Reading a minibinder interface against ferrous iron transport protein A

The target is ferrous iron transport protein A from Calditrichota, or possibly one domain of it: MKKDKPTKILPLSELKPGEEGTISEISDDFDSQDRLMELGLNRGTPVRVIKYAPLGDPMEINIRGYYLSIRKDMARHIRVRRRRRGRHFGN

The starting design is an 88-residue minibinder: PGPIIERIVETPRGRVTVRARVNPSGEGVELAVVLERDGRVLDELVASARPDRAIAVLERLRGAFKPFGERAFEAAKEAVREAIRAAQ

Predicted starting complex, target first:
Amino acid sequence: MKKDKPTKILPLSELKPGEEGTISEISDDFDSQDRLMELGLNRGTPVRVIKYAPLGDPMEINIRGYYLSIRKDMARHIRVRRRRRGRHFGN
Amino acid sequence: PGPIIERIVETPRGRVTVRARVNPSGEGVELAVVLERDGRVLDELVASARPDRAIAVLERLRGAFKPFGERAFEAAKEAVREAIRAAQ
Repeated sequence: MKKDKPTKILPLSELKPGEEGTISEISDDFDSQDRLMELGLNRGTPVRVIKYAPLGDPMEINIRGYYLSIRKDMARHIRVRRRRRGRHFGN
Repeated sequence: PGPIIERIVETPRGRVTVRARVNPSGEGVELAVVLERDGRVLDELVASARPDRAIAVLERLRGAFKPFGERAFEAAKEAVREAIRAAQ
């Protein structure tokens, strides 16, 4: 009955359809960091993965009440704290 | 699906093509904005939202339009409004 408090943190590109999480950080060495922030992909933002295109890229995510297509070469630089089942994130 | 509404804006950085339409279910407005120069895509924005929230979402995405310019942002709002009207 060990309480596992650590939430798994992984690249957004590794979340599966239907999985949710909260953006925890963006890689410091990513040249397009400002571009991601302009798209609304800021630290603390809840995200949900909707689907991947048939070839596995790009992915569609829901953020802030809208859907955004993002390529995996950008998404892998966004780290997300994955939400455990049974915990509600705001819609 | 509703008809695709297209606007083309020429900018110093290249040609911006804006496309908007209401999806087949009628519950989403899809927007694609592409900046091209010399046959290369320099930037793009692909997003969708519910029609009743679409303009508010675009205003929140104003920063994402920086590579495309202010005229492209206004063209996107016009295209989204027209796409919603055309699907009614």

The site on the target combines helical residues R35, E38 and L39, a strand running from Y66 to S69, and loop residues R64, G65 and R71. The binder lays its fourth strand alongside the target's strand, with backbone hydrogen bonds from V46 to target S69 and from S48 to target Y67. Binder D43 and E44 form salt bridges with target R35 and R71, respectively. The binder's first helix covers the neighboring surface, where V57 and L61 rest against target Y66.

Every structure and binding effect here is computed, not measured. Each mutant is built on and compared with the best design so far, which we call the parent sequence.

Basically, A49F pushes predicted binding downward. Alanine 49, on the binder's fourth strand, only grazes target Y66, while phenylalanine sits against it. The added contact doesn't explain the loss, though a large ring may be awkward to accommodate here.

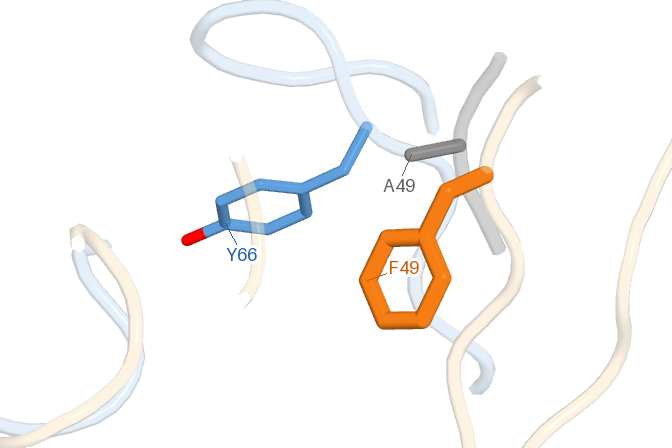
A49F beside target Y66, with the old side chain in gray, the new one in orange and target residues in blue. These views use one predicted model apiece and draw its polar contacts as dashes; the description keeps to bonds found in a majority of the models.

Honestly, the F68E mutant looks like a wash in the predictions. The phenylalanine, in the binder's first helix, just brushes target R35, and the glutamate finds no lasting partner. Nearby, binder E44 gains a backbone hydrogen bond to R35 and L61 reaches target L39, while A64 and P67 lose contact with L39 and R35, respectively. Position 68 seems peripheral, and the parent sequence stays.

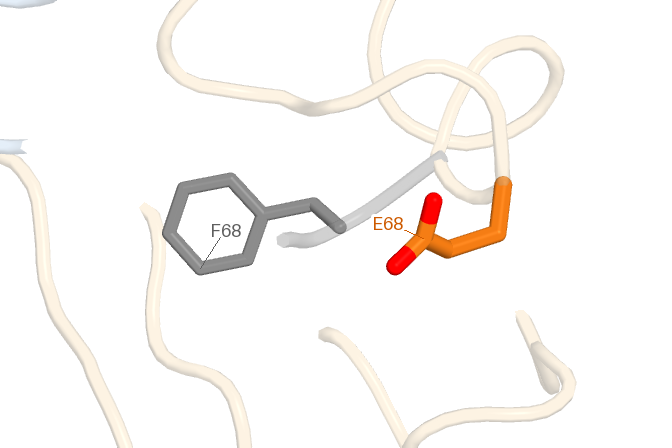
F68E, with the old binder laid onto the new pose and no target residue close enough to draw.

Together, D43L, A49S and K66W may leave the binder far weaker than the parent sequence, as modelled. In the parent, D43 pairs with target R35, while A49 and K66 lie at the fringes of target Y66 and E38. The mutant cannot be placed reliably on the target. Losing the salt bridge is a plausible cause, but the three substitutions can't be separated.

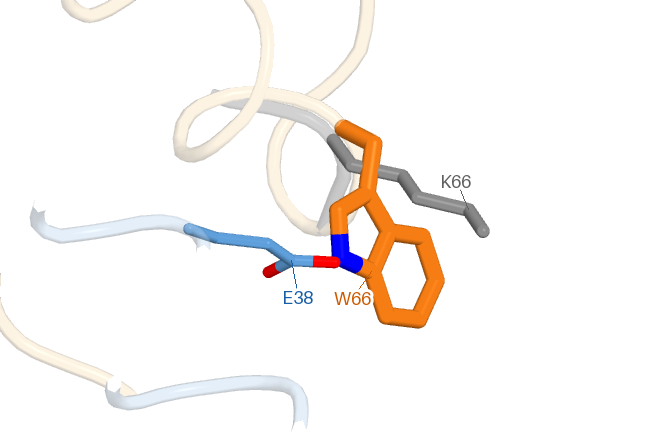
K66W near target E38, with the mutant laid onto the parent's pose.

For R60M, the predicted verdict is an improved binder. Arginine 60, in the first helix, lies against target R64, putting two positive charges close together. Methionine keeps that contact and also reaches target Y66. It probably helps by offering a similarly long, flexible side chain without the repulsion. This mutant becomes the parent sequence.

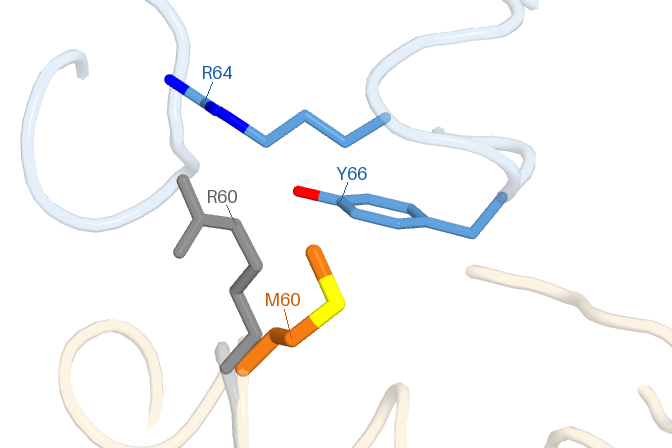
R60M with target R64 and Y66.

The mutant combining E44Q, A47V and S48G is computed to bind about on par with the parent sequence. Glutamine 44 gives up the salt bridge to target R71 and makes a backbone hydrogen bond to R35. Valine 47 settles against target L68, which alanine hardly reached. Glycine 48 keeps the strand pairing with target Y67, a bond that needs no side chain. Gains and losses may be cancelling, and none of these substitutions is carried forward.

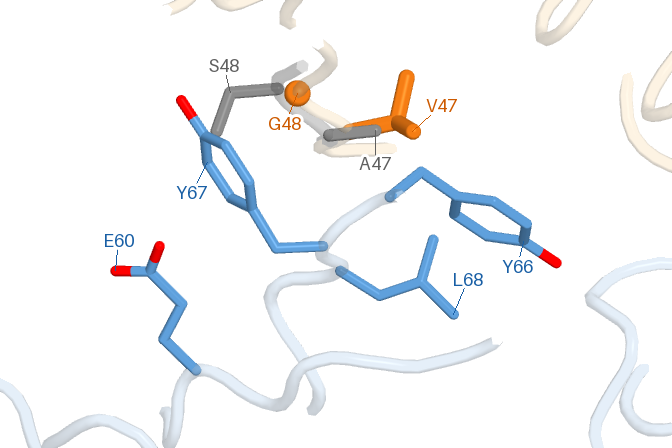
S48G and A47V with target E60, Y66, Y67 and L68.

The V46S mutant is expected to bind much more weakly than the parent sequence. Valine 46 both hydrogen bonds through its backbone to target S69 and nestles against that residue. Serine keeps only the hydrogen bond, and binder P67 also slips away from target R35. Valine's branched side chain favors strand geometry and can shield backbone bonds from water, so serine may give up both advantages.

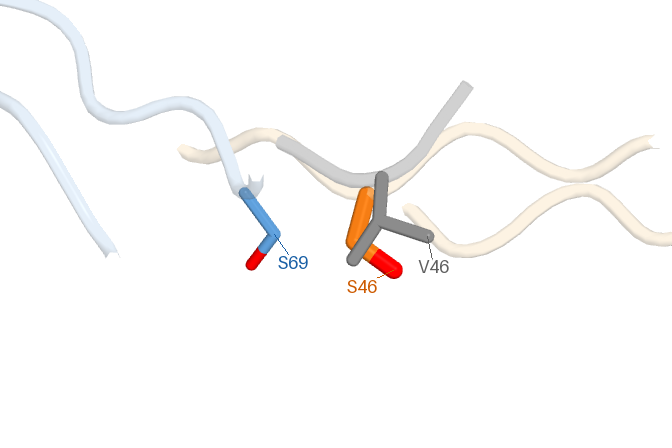
V46S with target S69.

Basically, L45N sends predicted binding sharply downward. Leucine 45, also on the fourth strand, has only glancing contact with target L39 and L68, yet with asparagine no dependable binding pose emerges. Such light contacts hardly account for the drop. The leucine may hold the strand in shape or keep a greasy patch covered.

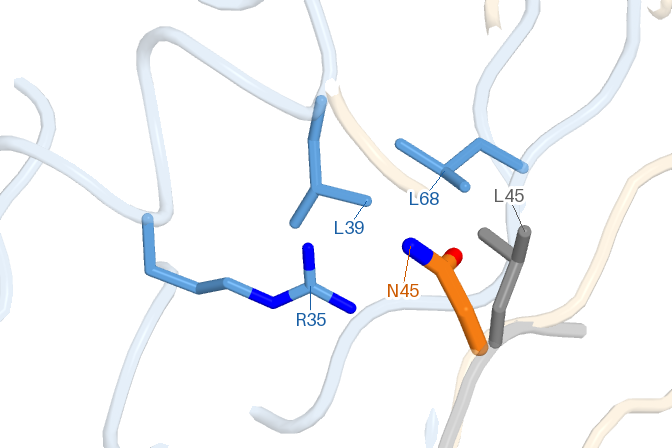
L45N near target R35, L39 and L68, with the mutant laid onto the parent's pose.

Honestly, the mutant with R53K, V57N and G63N looks like a big step backward in the model. In a binder loop, lysine 53 loses arginine's faint contact with target R64 and G65. Asparagine 57 stays against target Y66 and adds a hydrogen bond to the backbone of G65, while asparagine 63 leans on target E38. These new contacts don't explain the outcome. Burying a polar group in place of valine could be costly, but no substitution is isolated here.

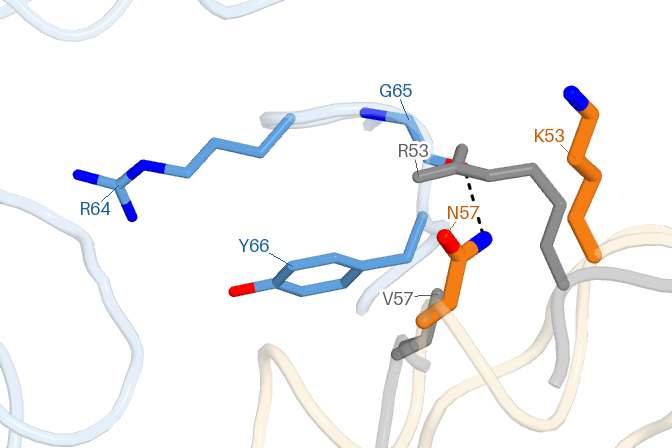
V57N and R53K with target R64, G65 and Y66.

R13K, R53Y and K77R together may make the binder more potent than the parent sequence, according to the prediction. Positions 13 and 77 have no consistent target contact before or after. Tyrosine 53 goes well beyond arginine's light touch, hydrogen bonding to the backbone of target R64 and lying against G65 and Y66, although binder M60 loses contact with R64. A flat ring suits the exposed backbone at a glycine, which makes R53Y the likeliest contributor, though it is not tested alone. All three enter the parent sequence.

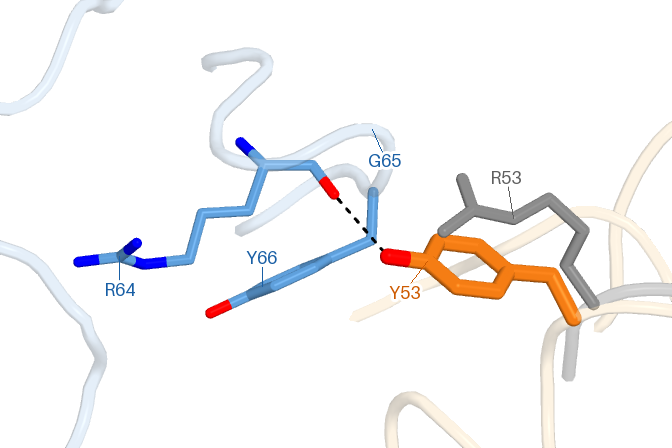
R53Y with target R64, G65 and Y66.

A47W earns a computed verdict of improved binding. Alanine 47 scarcely reaches target Y67 and L68, whereas tryptophan presses against Y66 and L68, and binder M60 regains its contact with target R64. The larger nonpolar side chain appears to fill space that alanine leaves open along the paired strands. W47 joins the parent sequence.

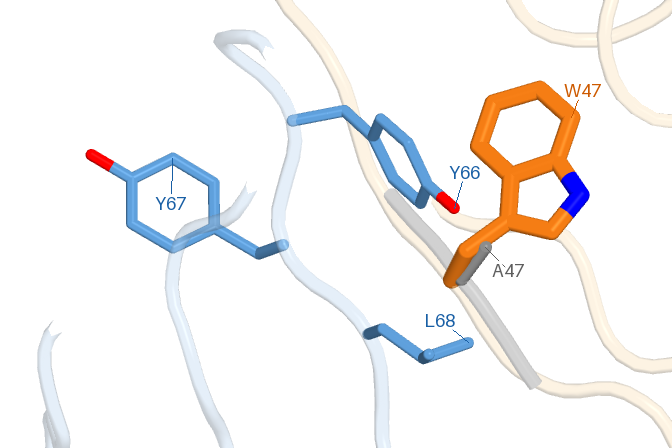
A47W with target Y66, Y67 and L68.

With W47V, predicted binding is roughly level with the parent sequence. Valine holds on to target Y66 but not L68, and binder M60 again parts from target R64. So the full tryptophan ring seems unnecessary, and a modest, strand-friendly hydrophobe may serve as well. It also hints that A47V offset a loss when it came with E44Q and S48G. The parent keeps W47.

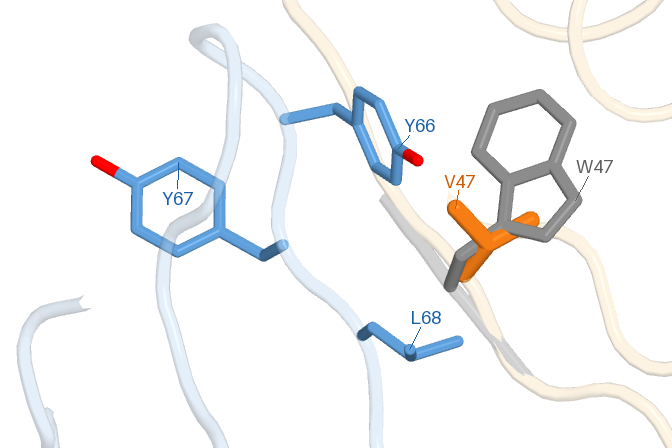
W47V with target Y66, Y67 and L68.

The mutant carrying W47L, V57W and L61Y is predicted to bind far more weakly than the parent sequence. All three original residues touch target Y66, with W47 also meeting L68 and L61 meeting L39. After the substitutions, the model finds no trustworthy arrangement for the complex. Two larger aromatics on the helix may overcrowd this cluster, though the blame can't be assigned to any one position.

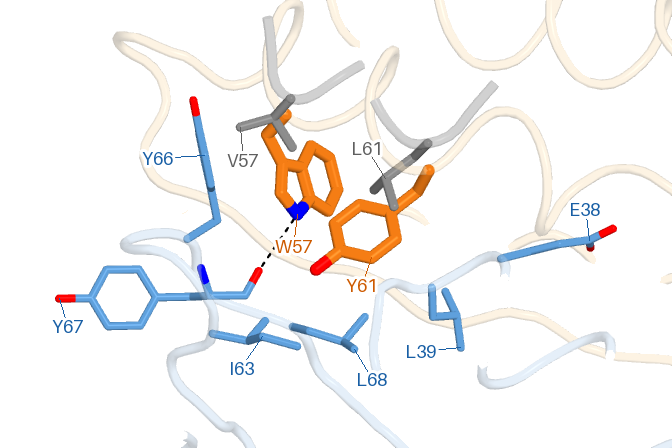
L61Y and V57W with target E38, L39, I63, Y66, Y67 and L68.

Basically, V57F drives modelled binding far down. Phenylalanine keeps valine's contact with target Y66 and extends to G65, but its neighbors pay. Binder Y53 loses its hydrogen bond to target R64, W47 leaves target L68, and E44 loses its backbone bond to target R35, although P67 now touches R35. The ring probably wedges the interface out of position. Given the earlier mutants containing asparagine and tryptophan here, position 57 seems to prefer something both small and nonpolar.

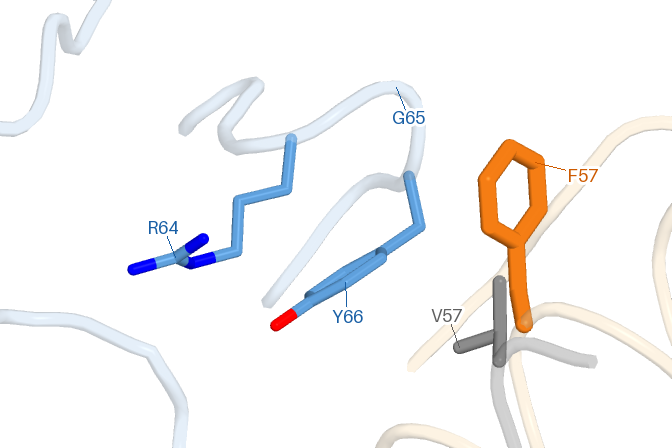
V57F with target R64, G65 and Y66.

Honestly, the mutant with E44D, L45F and A49R looks like a major setback in the predictions. In the parent, E44 engages target R35 and R71, L45 skims R35, L39 and L68, and A49 skims Y66. The mutant has no credible pose to inspect. Aspartate shortens the reach toward R71, and the other two substitutions add bulk to the pairing strand, so any of them could be responsible.

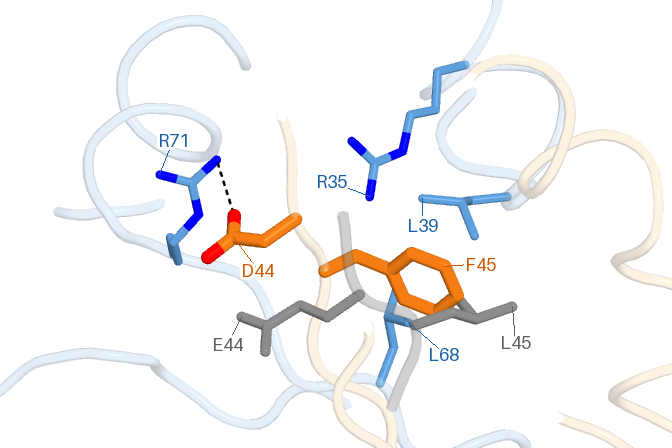
E44D and L45F with target R35, L39, L68 and R71.

Combining E44F, W47I and L61G may render the binder less potent than the parent sequence, by the model's estimate. Phenylalanine 44 trades its polar bonds for contact with target P58 and R71. Isoleucine 47 keeps target Y66 but drops L68. Glycine 61 gives up target L39 and Y66, barely reaching E38. Binder L45 and P67 pick up contacts, but A64 and K66 let go of target E38. Since valine is tolerated at 47, the lost salt bridges and the gap at 61 are the more natural suspects.

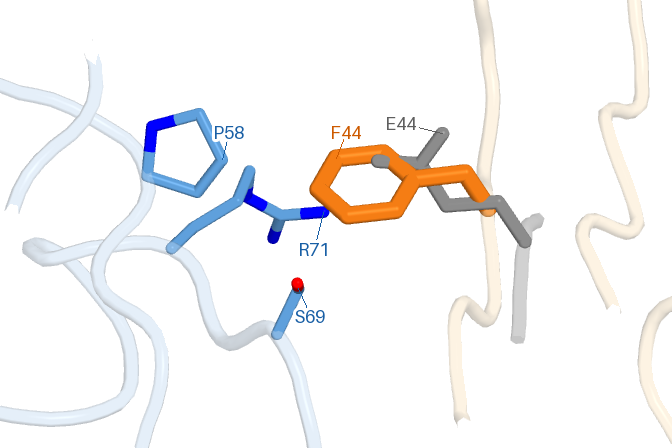
E44F with target P58, S69 and R71.

The E44L mutant is expected to bind more weakly than the parent sequence. Leucine preserves the backbone hydrogen bond to target R35 but cannot form the salt bridge with R71, and binder M60 loses touch with target R64. A greasy side chain is probably a poor neighbor for this arginine. Glutamine came out level as part of a triple mutant, so polarity may be enough, or its companions may have hidden the cost.

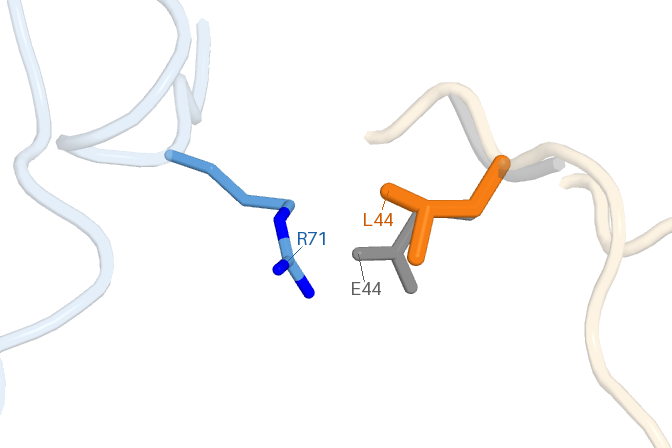
E44L with target R71.

The best design overall carries R13K, A47W, R53Y, R60M and K77R. It is predicted to bind far better than the starting design, with a confidently modelled interface.

Its sequence is: PGPIIERIVETPKGRVTVRARVNPSGEGVELAVVLERDGRVLDELVWSARPDYAIAVLEMLRGAFKPFGERAFEAAREAVREAIRAAQ

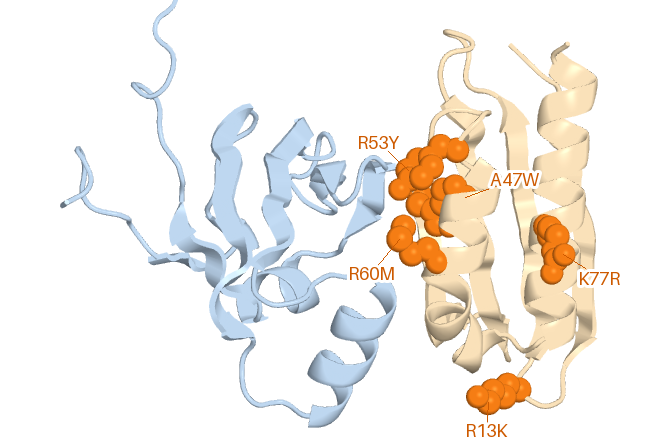
The final complex, with the target in pale blue, the binder in pale orange and side chains that differ from the start as orange spheres.

For this target, the predictions favor a binder strand paired with target Y67 and S69 through positions 48 and 46. Valine at 46 and leucine at 45 are worth keeping, since a polar replacement at either is heavily penalized. Position 47 does well with a hydrophobe larger than alanine, whether tryptophan or valine, while alanine beats phenylalanine at 49.

Around target Y66, the favored arrangement is a snug nonpolar cluster, with a small valine at binder position 57, leucine at 61 and uncharged methionine at 60, plus tyrosine at 53 to meet the backbone of the target's loop. At the edges, the best design matches charges, placing D43 against target R35, E44 against R71 and K66 against E38, with A64 tucked against the target's helix. The predictions argue against a positive charge at 60 facing target R64, a hydrophobe at 44, and extra bulk at 49 or 57, even when that bulk adds contact.